Side-chain replacements in an antibody Fv against a glutaredoxin family protein

The target was a glutaredoxin family protein: MSTVTVTLIGKPGCHLCDDAREAIRAVIGGLPAGAPEVRVEELSILDDAELHERYVEDIPVVLVDGRQHTYWRVDQARLRTALLEEDR

The starting Fv, numbered sequentially along each chain, was: VH: EVQLVQSGAEVKKPGESLKISCKGSGYTFTEYQIGWVRQMPGKGLEWMGYILPEADNTRYSEKFKVQVTISADKSISTAYLQWSSLKASDTAMYYCARGWSDTSNHGGLAVWGQGTLVTVSS VL: DIVMTQTPLSLSVTPGQPASISCRSSQSLLGVDGYTDLHWYLQKPGQSPQLLIYEVSNRFSGVPDRFSGSGSGTDFTLKISRVEAEDVGVYYCMQDLQHPFTFGQGTKVEIK

Predicted starting complex, target first:
């Protein structure tokens, strides 16, 4: 059984970050049987100076297994494909 | 029909300020990123940066980050590119452009403005 | 930054003959979602750029089927099966996989 980590990088009070969180939840909730188990972590640029320096202009940022998938907005179809992709 | 209409050509002197515009129509302006692309005379295309008007989120190429300001006025569906002090080297054609998906940062730049020629000379 | 390198930089083609333009990226353009974020544009003389091909091989709406794209990873090709007079201009490849987005230098296509 494989596990895929989705990391949402944002900050408190960020409306686009809230939208991204809801889109991620919707994608995960709609995954087919046999899909990888998805672990979600959420990080704040306010808690880490290196995250702030790297991502402040792009938040919310979504990583899939540590690789940047998107920024600002989540396309649910493309995220679903990324979560189901076996050879990333 | 989705359109981006830019402000007219500008002739300026070094040191002057300038703000050029890109008005979007035929779509929900605030939901799409608008990018700016520079083309110096006889040269290729350079991505400068873009804005998502809904949240005023901007992203700049490092080359342009301190040279220009990208902004938008949601109430009139207009994006802007602005210089506080023009240089002769800013002489170029400037295009605005938008992707073809409102939820994707990928897929290329499907809709382009007609361009704004900016000439900066003494 | 991902460097996009086009060859040739200039191409003179007899009408009705094929043309081929190469674009190479300094690193893979394959995204985590399996899409490859490489696009082709044409800028005709005196005009704005226009999207021709998106995501390697998909023709944008209204683009004639004599235009085709192929490639993967770091190596990409745009082909015009039979060049027509209206195809003259400068062709650019472009990546939007990661910031900053970058264009190739351009390939000028002329009719000889």
């Amino acid at each position: 059984m494989s596990t895929v980590t989705v990391t949402l990088i944002g900050k408190p009070g960020c409306h686009l970050c809230d939208d991204a969180r809801e889109a991620i939840r919707a994608v995960i909730g709609g995954l087919p049987a046999g899909a990888p188990e998805v672990r979600v972590e959420e990080l704040s640029i306010l808690d880490d100076a290196e995250l702030h320096e790297r991502y402040v202009e792009d938040i919310p940022v979504v990583l899939v297994d540590g690789r940047q998938h998107t920024y600002w907005r989540v396309d649910q179809a493309r995220l679903r494909t990324a979560l189901l992709e076996e050879d990333r | 029909e989705v359109q981006l209409v830019q402000s007219g050509a500008e002739v300026k002197k070094p040191g002057e300020s300038l703000k050029i515009s890109c008005k979007g129509s035929g779509y929900t302006f605030t939901e799409y990123q608008i990018g700016w692309v520079r083309q110096m005379p006889g040269k290729g295309l350079e991505w400068m940066g873009y804005i998502l008007p809904e949240a005023d989120n901007t992203r700049y190429s490092e080359k342009f980050k301190v040279q220009v300001t990208i902004s938008a006025d949601k109430s009139i569906s207009t994006a802007y590119l602005q210089w506080s002090s023009l240089k002769a080297s800013d002489t170029a054609m400037y295009y605005c452009a938008r992707g073809w998906s409102d939820t994707s940062n990928h897929g290329g730049l499907a809709v382009w403005g007609q361009g704004t020629l900016v000439t900066v000379s003494s | 930054d991902i460097v996009m390198t086009q060859t040739p930089l200039s191409l003179s083609v007899t009408p009705g003959q094929p043309a081929s333009i190469s674009c190479r990226s300094s690193q893979s353009l394959l995204g985590v979602d399996g899409y490859t974020d490489l696009h082709w544009y044409l800028q005709k003389p005196g005009q704005s750029p226009q999207l021709l091909i998106y995501e390697v091989s998909n023709r944008f709406s209204g683009v004639p089927d004599r235009f085709s794209g192929s490639g993967s990873g770091t190596d990409f090709t745009l082909k015009i099966s039979r060049v027509e007079a209206e195809d003259v201009g400068v062709y650019y490849c472009m990546q939007d996989l990661q910031h900053p987005f970058t264009f190739g230098q351009g390939t000028k296509v002329e009719i000889k």

All structures and changes in binding described here were computed, not measured.

The first trial was VH R59->I + VL G31->F. VH R59, in CDR-H2, formed salt bridges with target E57 and D58 and lay against W72, while VL G31 only grazed target R67. The pair was predicted to be highly unfavorable to binding, so the starting Fv remained the working design. The variant could not be placed reliably on the target. Losing the salt bridges was a plausible cause, but neither replacement was tried alone.

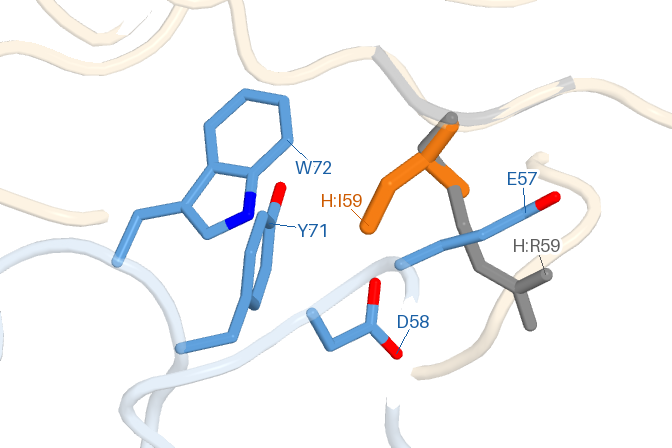
VH R59->I, overlaid on the earlier design's pose near target E57, D58, Y71 and W72, with the old side chain gray, the new one orange and target residues blue. Throughout, dashed lines are the polar contacts of just the one model drawn; some don't hold up in repeat predictions, and the text doesn't count them.

Next came VL D33->Y in CDR-L1, where the aspartate paired with target R78 and touched H69 and A82. Put simply, the modelled binder stuck less tightly, and the replacement was dropped. Its pose was uncertain, though a bulky ring may have fitted poorly between the target's strand and helix.

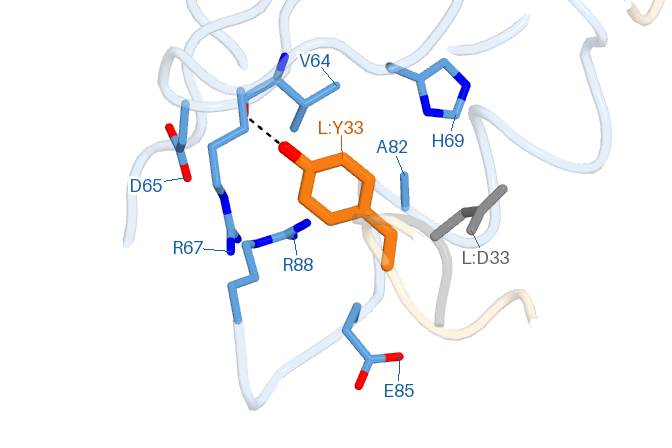
VL D33->Y amid target residues including R67, H69, A82 and E85.

VH H106->A shortened a CDR-H3 side chain that rested on target R78. The variant was predicted to match the working design, which kept its histidine. Alanine hardly reached R78, suggesting that this contact contributed little.

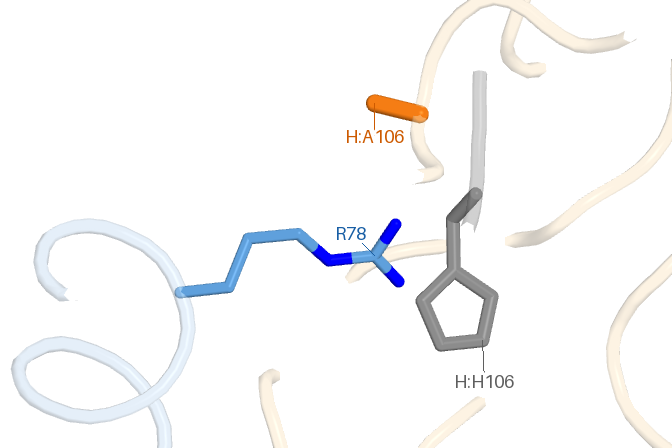
VH H106->A beside target R78, with the old binder overlaid on the new pose.

VL Y35->E put an acid where a CDR-L1 ring had leaned on target R78 and T81. The variant probably bound about as strongly, by prediction, and was not kept. Glutamate only brushed R78, which also lost its packing with VL D33 and its salt bridge to VL D37. More negative charge near this arginine apparently offered no net gain.

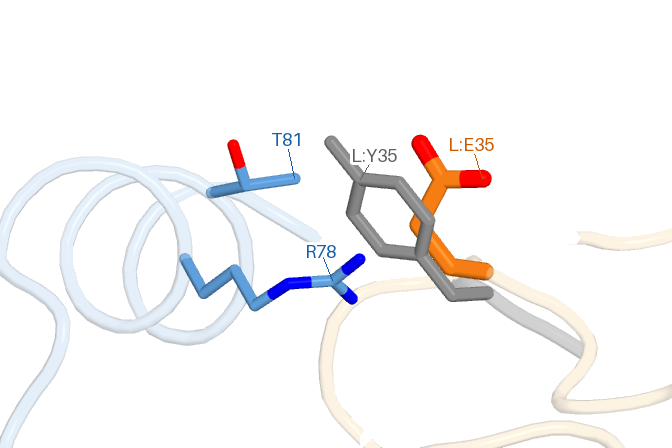
VL Y35->E beside target R78 and T81.

VL D37->Y replaced a CDR-L1 aspartate that formed a salt bridge with target R78. The change increased predicted affinity and entered the working design. Tyrosine hydrogen-bonded to R78, while that arginine lost its salt bridge to VL D33 and its contact with VH H106. A larger, neutral partner may have suited R78 better than another member of a cluster of acids, which are costly to strip of water.

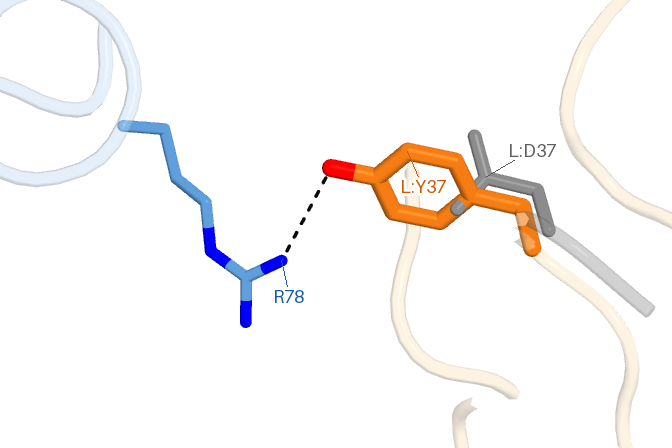
VL D37->Y beside target R78.

VH N105->S altered a CDR-H3 residue that hydrogen-bonded to target T70 and the backbone of Y71, and also sat against Y71. It seemed inconsequential for computed binding, so asparagine stayed. Serine touched both residues, bonding to T70 and, through its own backbone, to Y71. One set of polar contacts had probably substituted for another.

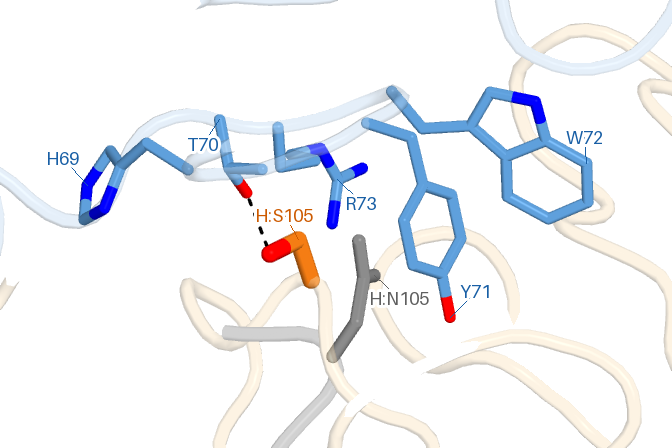
VH N105->S along target H69 through R73.

VH W100->R changed a CDR-H3 tryptophan that had no consistent contact with the target. The binder was predicted to stick more tightly, and arginine was carried forward. The contacts did not explain this, since the new side chain merely sat near target R78, a like charge that would ordinarily repel it.

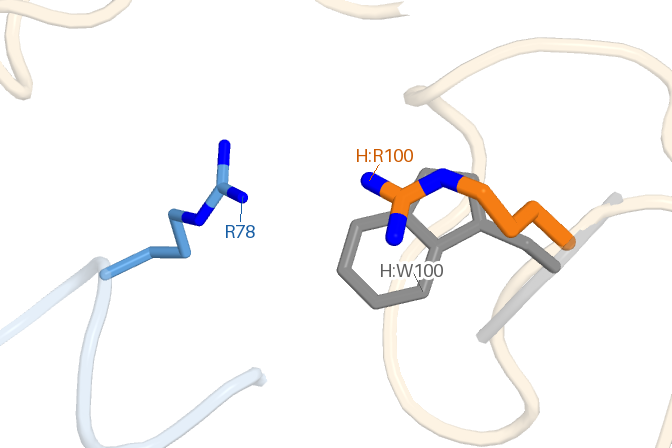
VH W100->R near target R78.

In CDR-H2, VH Y50->D removed a ring that lay against target Y71 and W72 and hydrogen-bonded to Y71. In the predictions the variant only equalled the working design, and it was set aside. Aspartate kept contact with W72 alone, and VL Y35 parted from target T81. The tyrosine's hold on Y71 therefore looked dispensable.

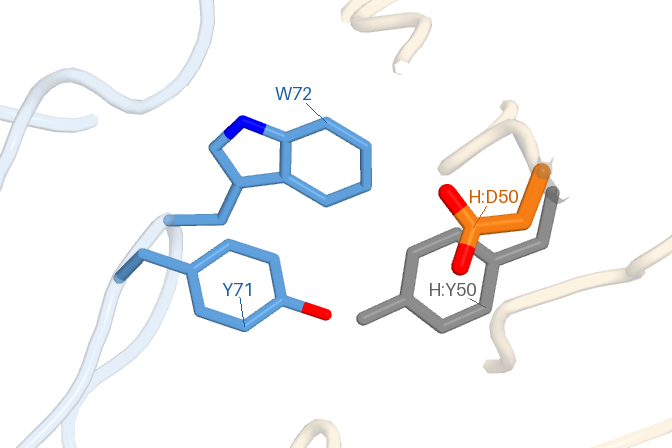
VH Y50->D beside target Y71 and W72.

VL G34->Y added a ring at a CDR-L1 glycine that just reached target E85. This variant was expected to bind about as strongly, and glycine was retained. Tyrosine settled against target E85 and R88, while VL D33 lost touch with target A82. The gain and loss may have cancelled, or contacts so near the target's chain end may have been worth little.

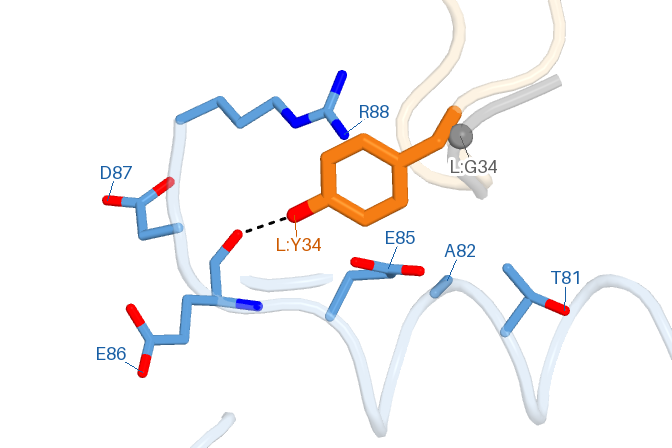
VL G34->Y near target T81, A82 and E85 through R88.

The next trial combined VH Q33->P + VL F101->H. The CDR-H1 glutamine rested on target W72, and the CDR-L3 phenylalanine skimmed target Y71. Together the replacements raised computed affinity, and both joined the working design. Proline made no lasting target contact, histidine still only skimmed Y71, and VH Y50 lost its hydrogen bond and packing with Y71. These contacts did not account for the gain, and neither replacement could be credited alone.

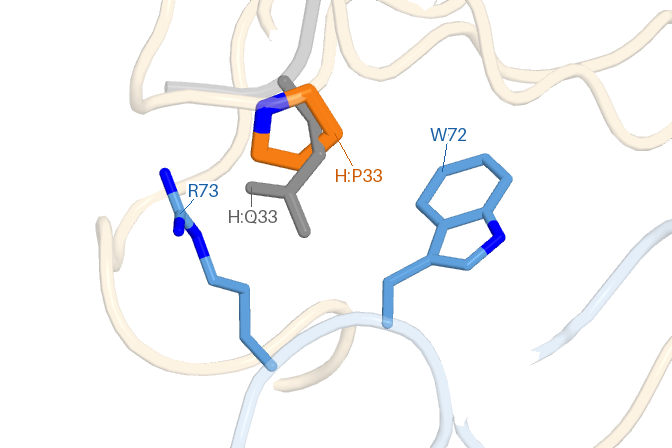
VH Q33->P near target W72 and R73.

VH T103->Q + VH N105->P changed two positions in CDR-H3. Threonine lay against target D75, sharing a backbone-to-backbone hydrogen bond and a further hydrogen bond with it. Asparagine bonded to the backbone of target Y71 and touched Y71 and W72. The pair appeared favorable to modelled binding and was kept. Glutamine preserved the backbone bond and packing with D75, while proline simply rested on Y71. Because hydrogen bonds were lost, the benefit may have come from a stiffer loop, although proline's share was not isolated.

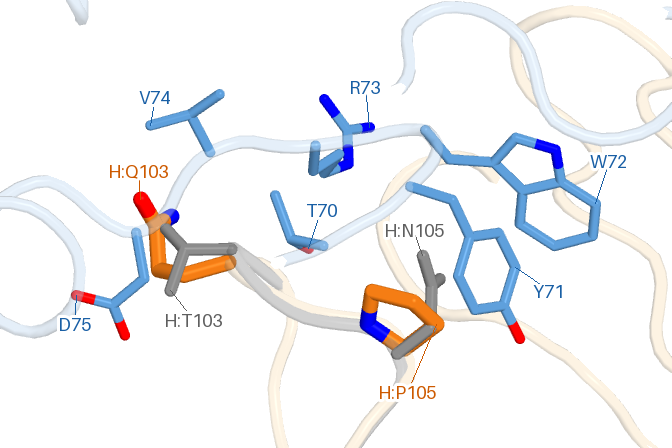
VH T103->Q + VH N105->P along target T70 through D75.

VH P33->A + VH T58->Y involved two peripheral residues. Both grazed target W72, and the CDR-H2 threonine also grazed E57. The binder was predicted to stick far less tightly, so the working design stood. The new side chains made the same faint contacts, leaving the drop unexplained, though either might have altered a loop's shape.

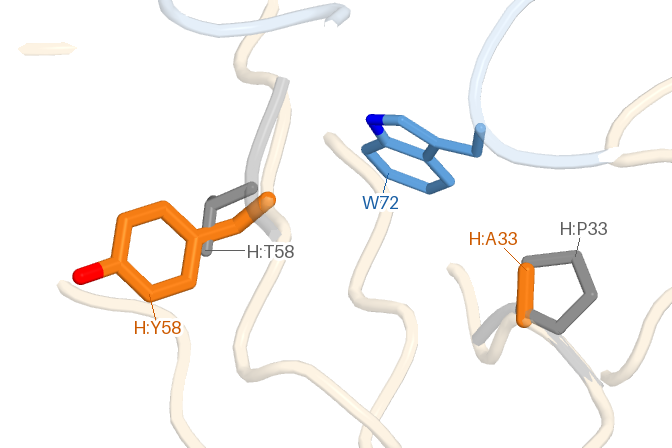
VH P33->A + VH T58->Y near target W72.

VH Q103->S + VL V32->S changed the glutamine holding target D75 and a CDR-L1 valine nestled against target V64, R67 and H69. The working design was by far the better predicted binder and was retained. VH S103 kept the D75 contacts, but VL S32 only brushed target Q68, H69, A82 and E85. Elsewhere, VH E54 gained contact with target L16, while packing was lost between VH R59 and target D58 and between VL D33 and target A82. Loss of valine's nonpolar fit seemed the likelier cause, though the replacements were not separated.

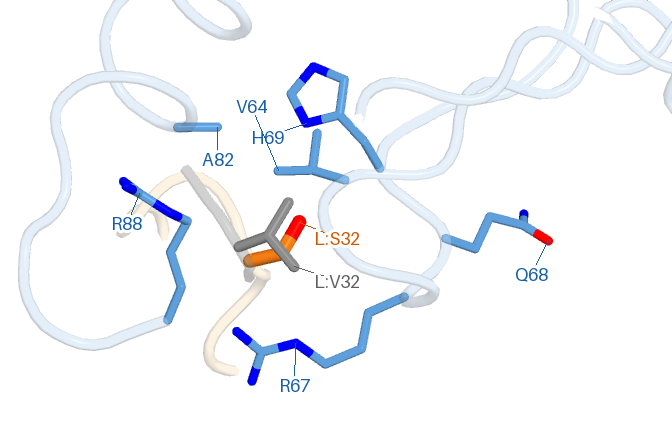
VL V32->S amid target residues including V64, R67, Q68 and H69.

VH R100->Y + VL V32->G removed both the positive charge near target R78 and the side chain lying on target V64, R67 and H69. The variant was expected to bind much less strongly and was discarded. Tyrosine found no stable target contact, and glycine scarcely met R67, Q68 and R88. VL D33 traded its packing against target R78 for a salt bridge. Either replacement could have hurt, as one vacated the valine's site and the other removed a previously favorable arginine.

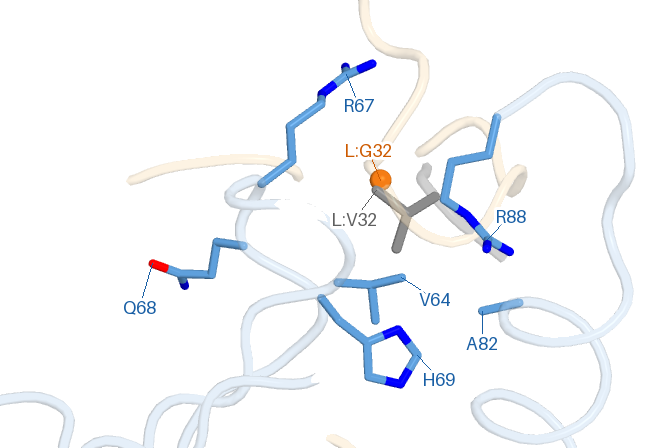
VL V32->G amid target residues including V64, R67, H69 and R88.

VH S104->T + VL V32->W enlarged the same valine along with a CDR-H3 serine that lightly touched target T70, R73 and D75. The change sharply decreased predicted affinity and was not adopted. Threonine grazed only R73, and tryptophan kept just R67 of the valine's partners. VH L52 and VH E54 lost their hold on target R73, and E54 moved away from target D19 and onto L16. An oversized ring may have shifted the binder, although threonine could have contributed.

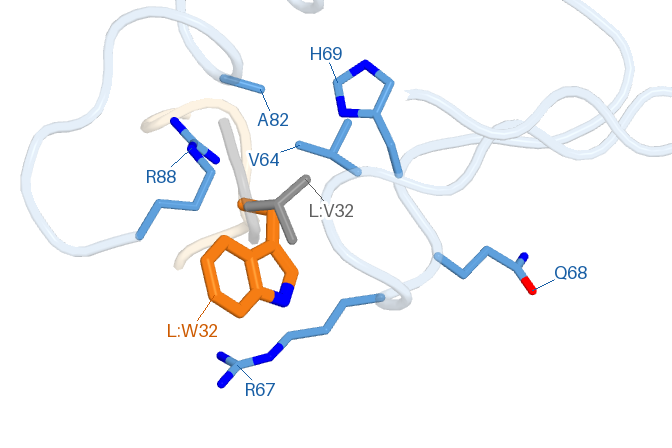
VL V32->W amid target residues including V64, R67, H69 and A82.

The best design overall carried VH Q33->P + VH W100->R + VH T103->Q + VH N105->P + VL D37->Y + VL F101->H. It had a confidently modelled interface and was predicted to bind far better than the start.

Its sequence was: VH: EVQLVQSGAEVKKPGESLKISCKGSGYTFTEYPIGWVRQMPGKGLEWMGYILPEADNTRYSEKFKVQVTISADKSISTAYLQWSSLKASDTAMYYCARGRSDQSPHGGLAVWGQGTLVTVSS VL: DIVMTQTPLSLSVTPGQPASISCRSSQSLLGVDGYTYLHWYLQKPGQSPQLLIYEVSNRFSGVPDRFSGSGSGTDFTLKISRVEAEDVGVYYCMQDLQHPHTFGQGTKVEIK

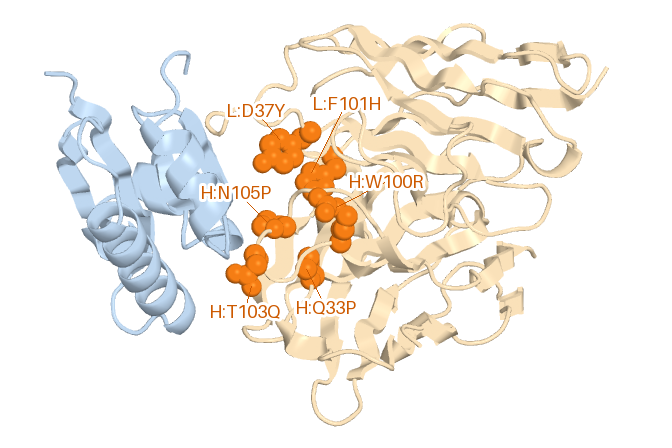
The whole final complex, with the target pale blue, the binder pale orange and side chains that differ from the start as orange spheres.

The predictions favored a binder that covered the target's Y71 to D75 stretch and held on at both sides. In the best design, VH Y50, L52, N57 and R59 surrounded target W72. Basic VH R59 and K65 met the target's E57 and D58 patch, and acidic VH E54 paired with target R73. VH P105, VH H106 and VL H99 covered target Y71, while the backbone of VH Q103 bonded to target D75. Target R78 was served by VL D33, Y35, Y37 and E55, with tyrosine preferred to aspartate at VL 37. Arginine was preferred to tryptophan at VH 100 for unclear reasons.

Paired trials pointed, less certainly, to keeping proline at VH 33, arginine at VH 59 and a medium-sized nonpolar side chain at VL 32 against target V64, R67 and H69. They argued against tiny, polar or very large residues at VL 32, and a single replacement argued against tyrosine at VL 33. Neither extra acid near target R78 nor extra contact with the target's tail improved predicted binding.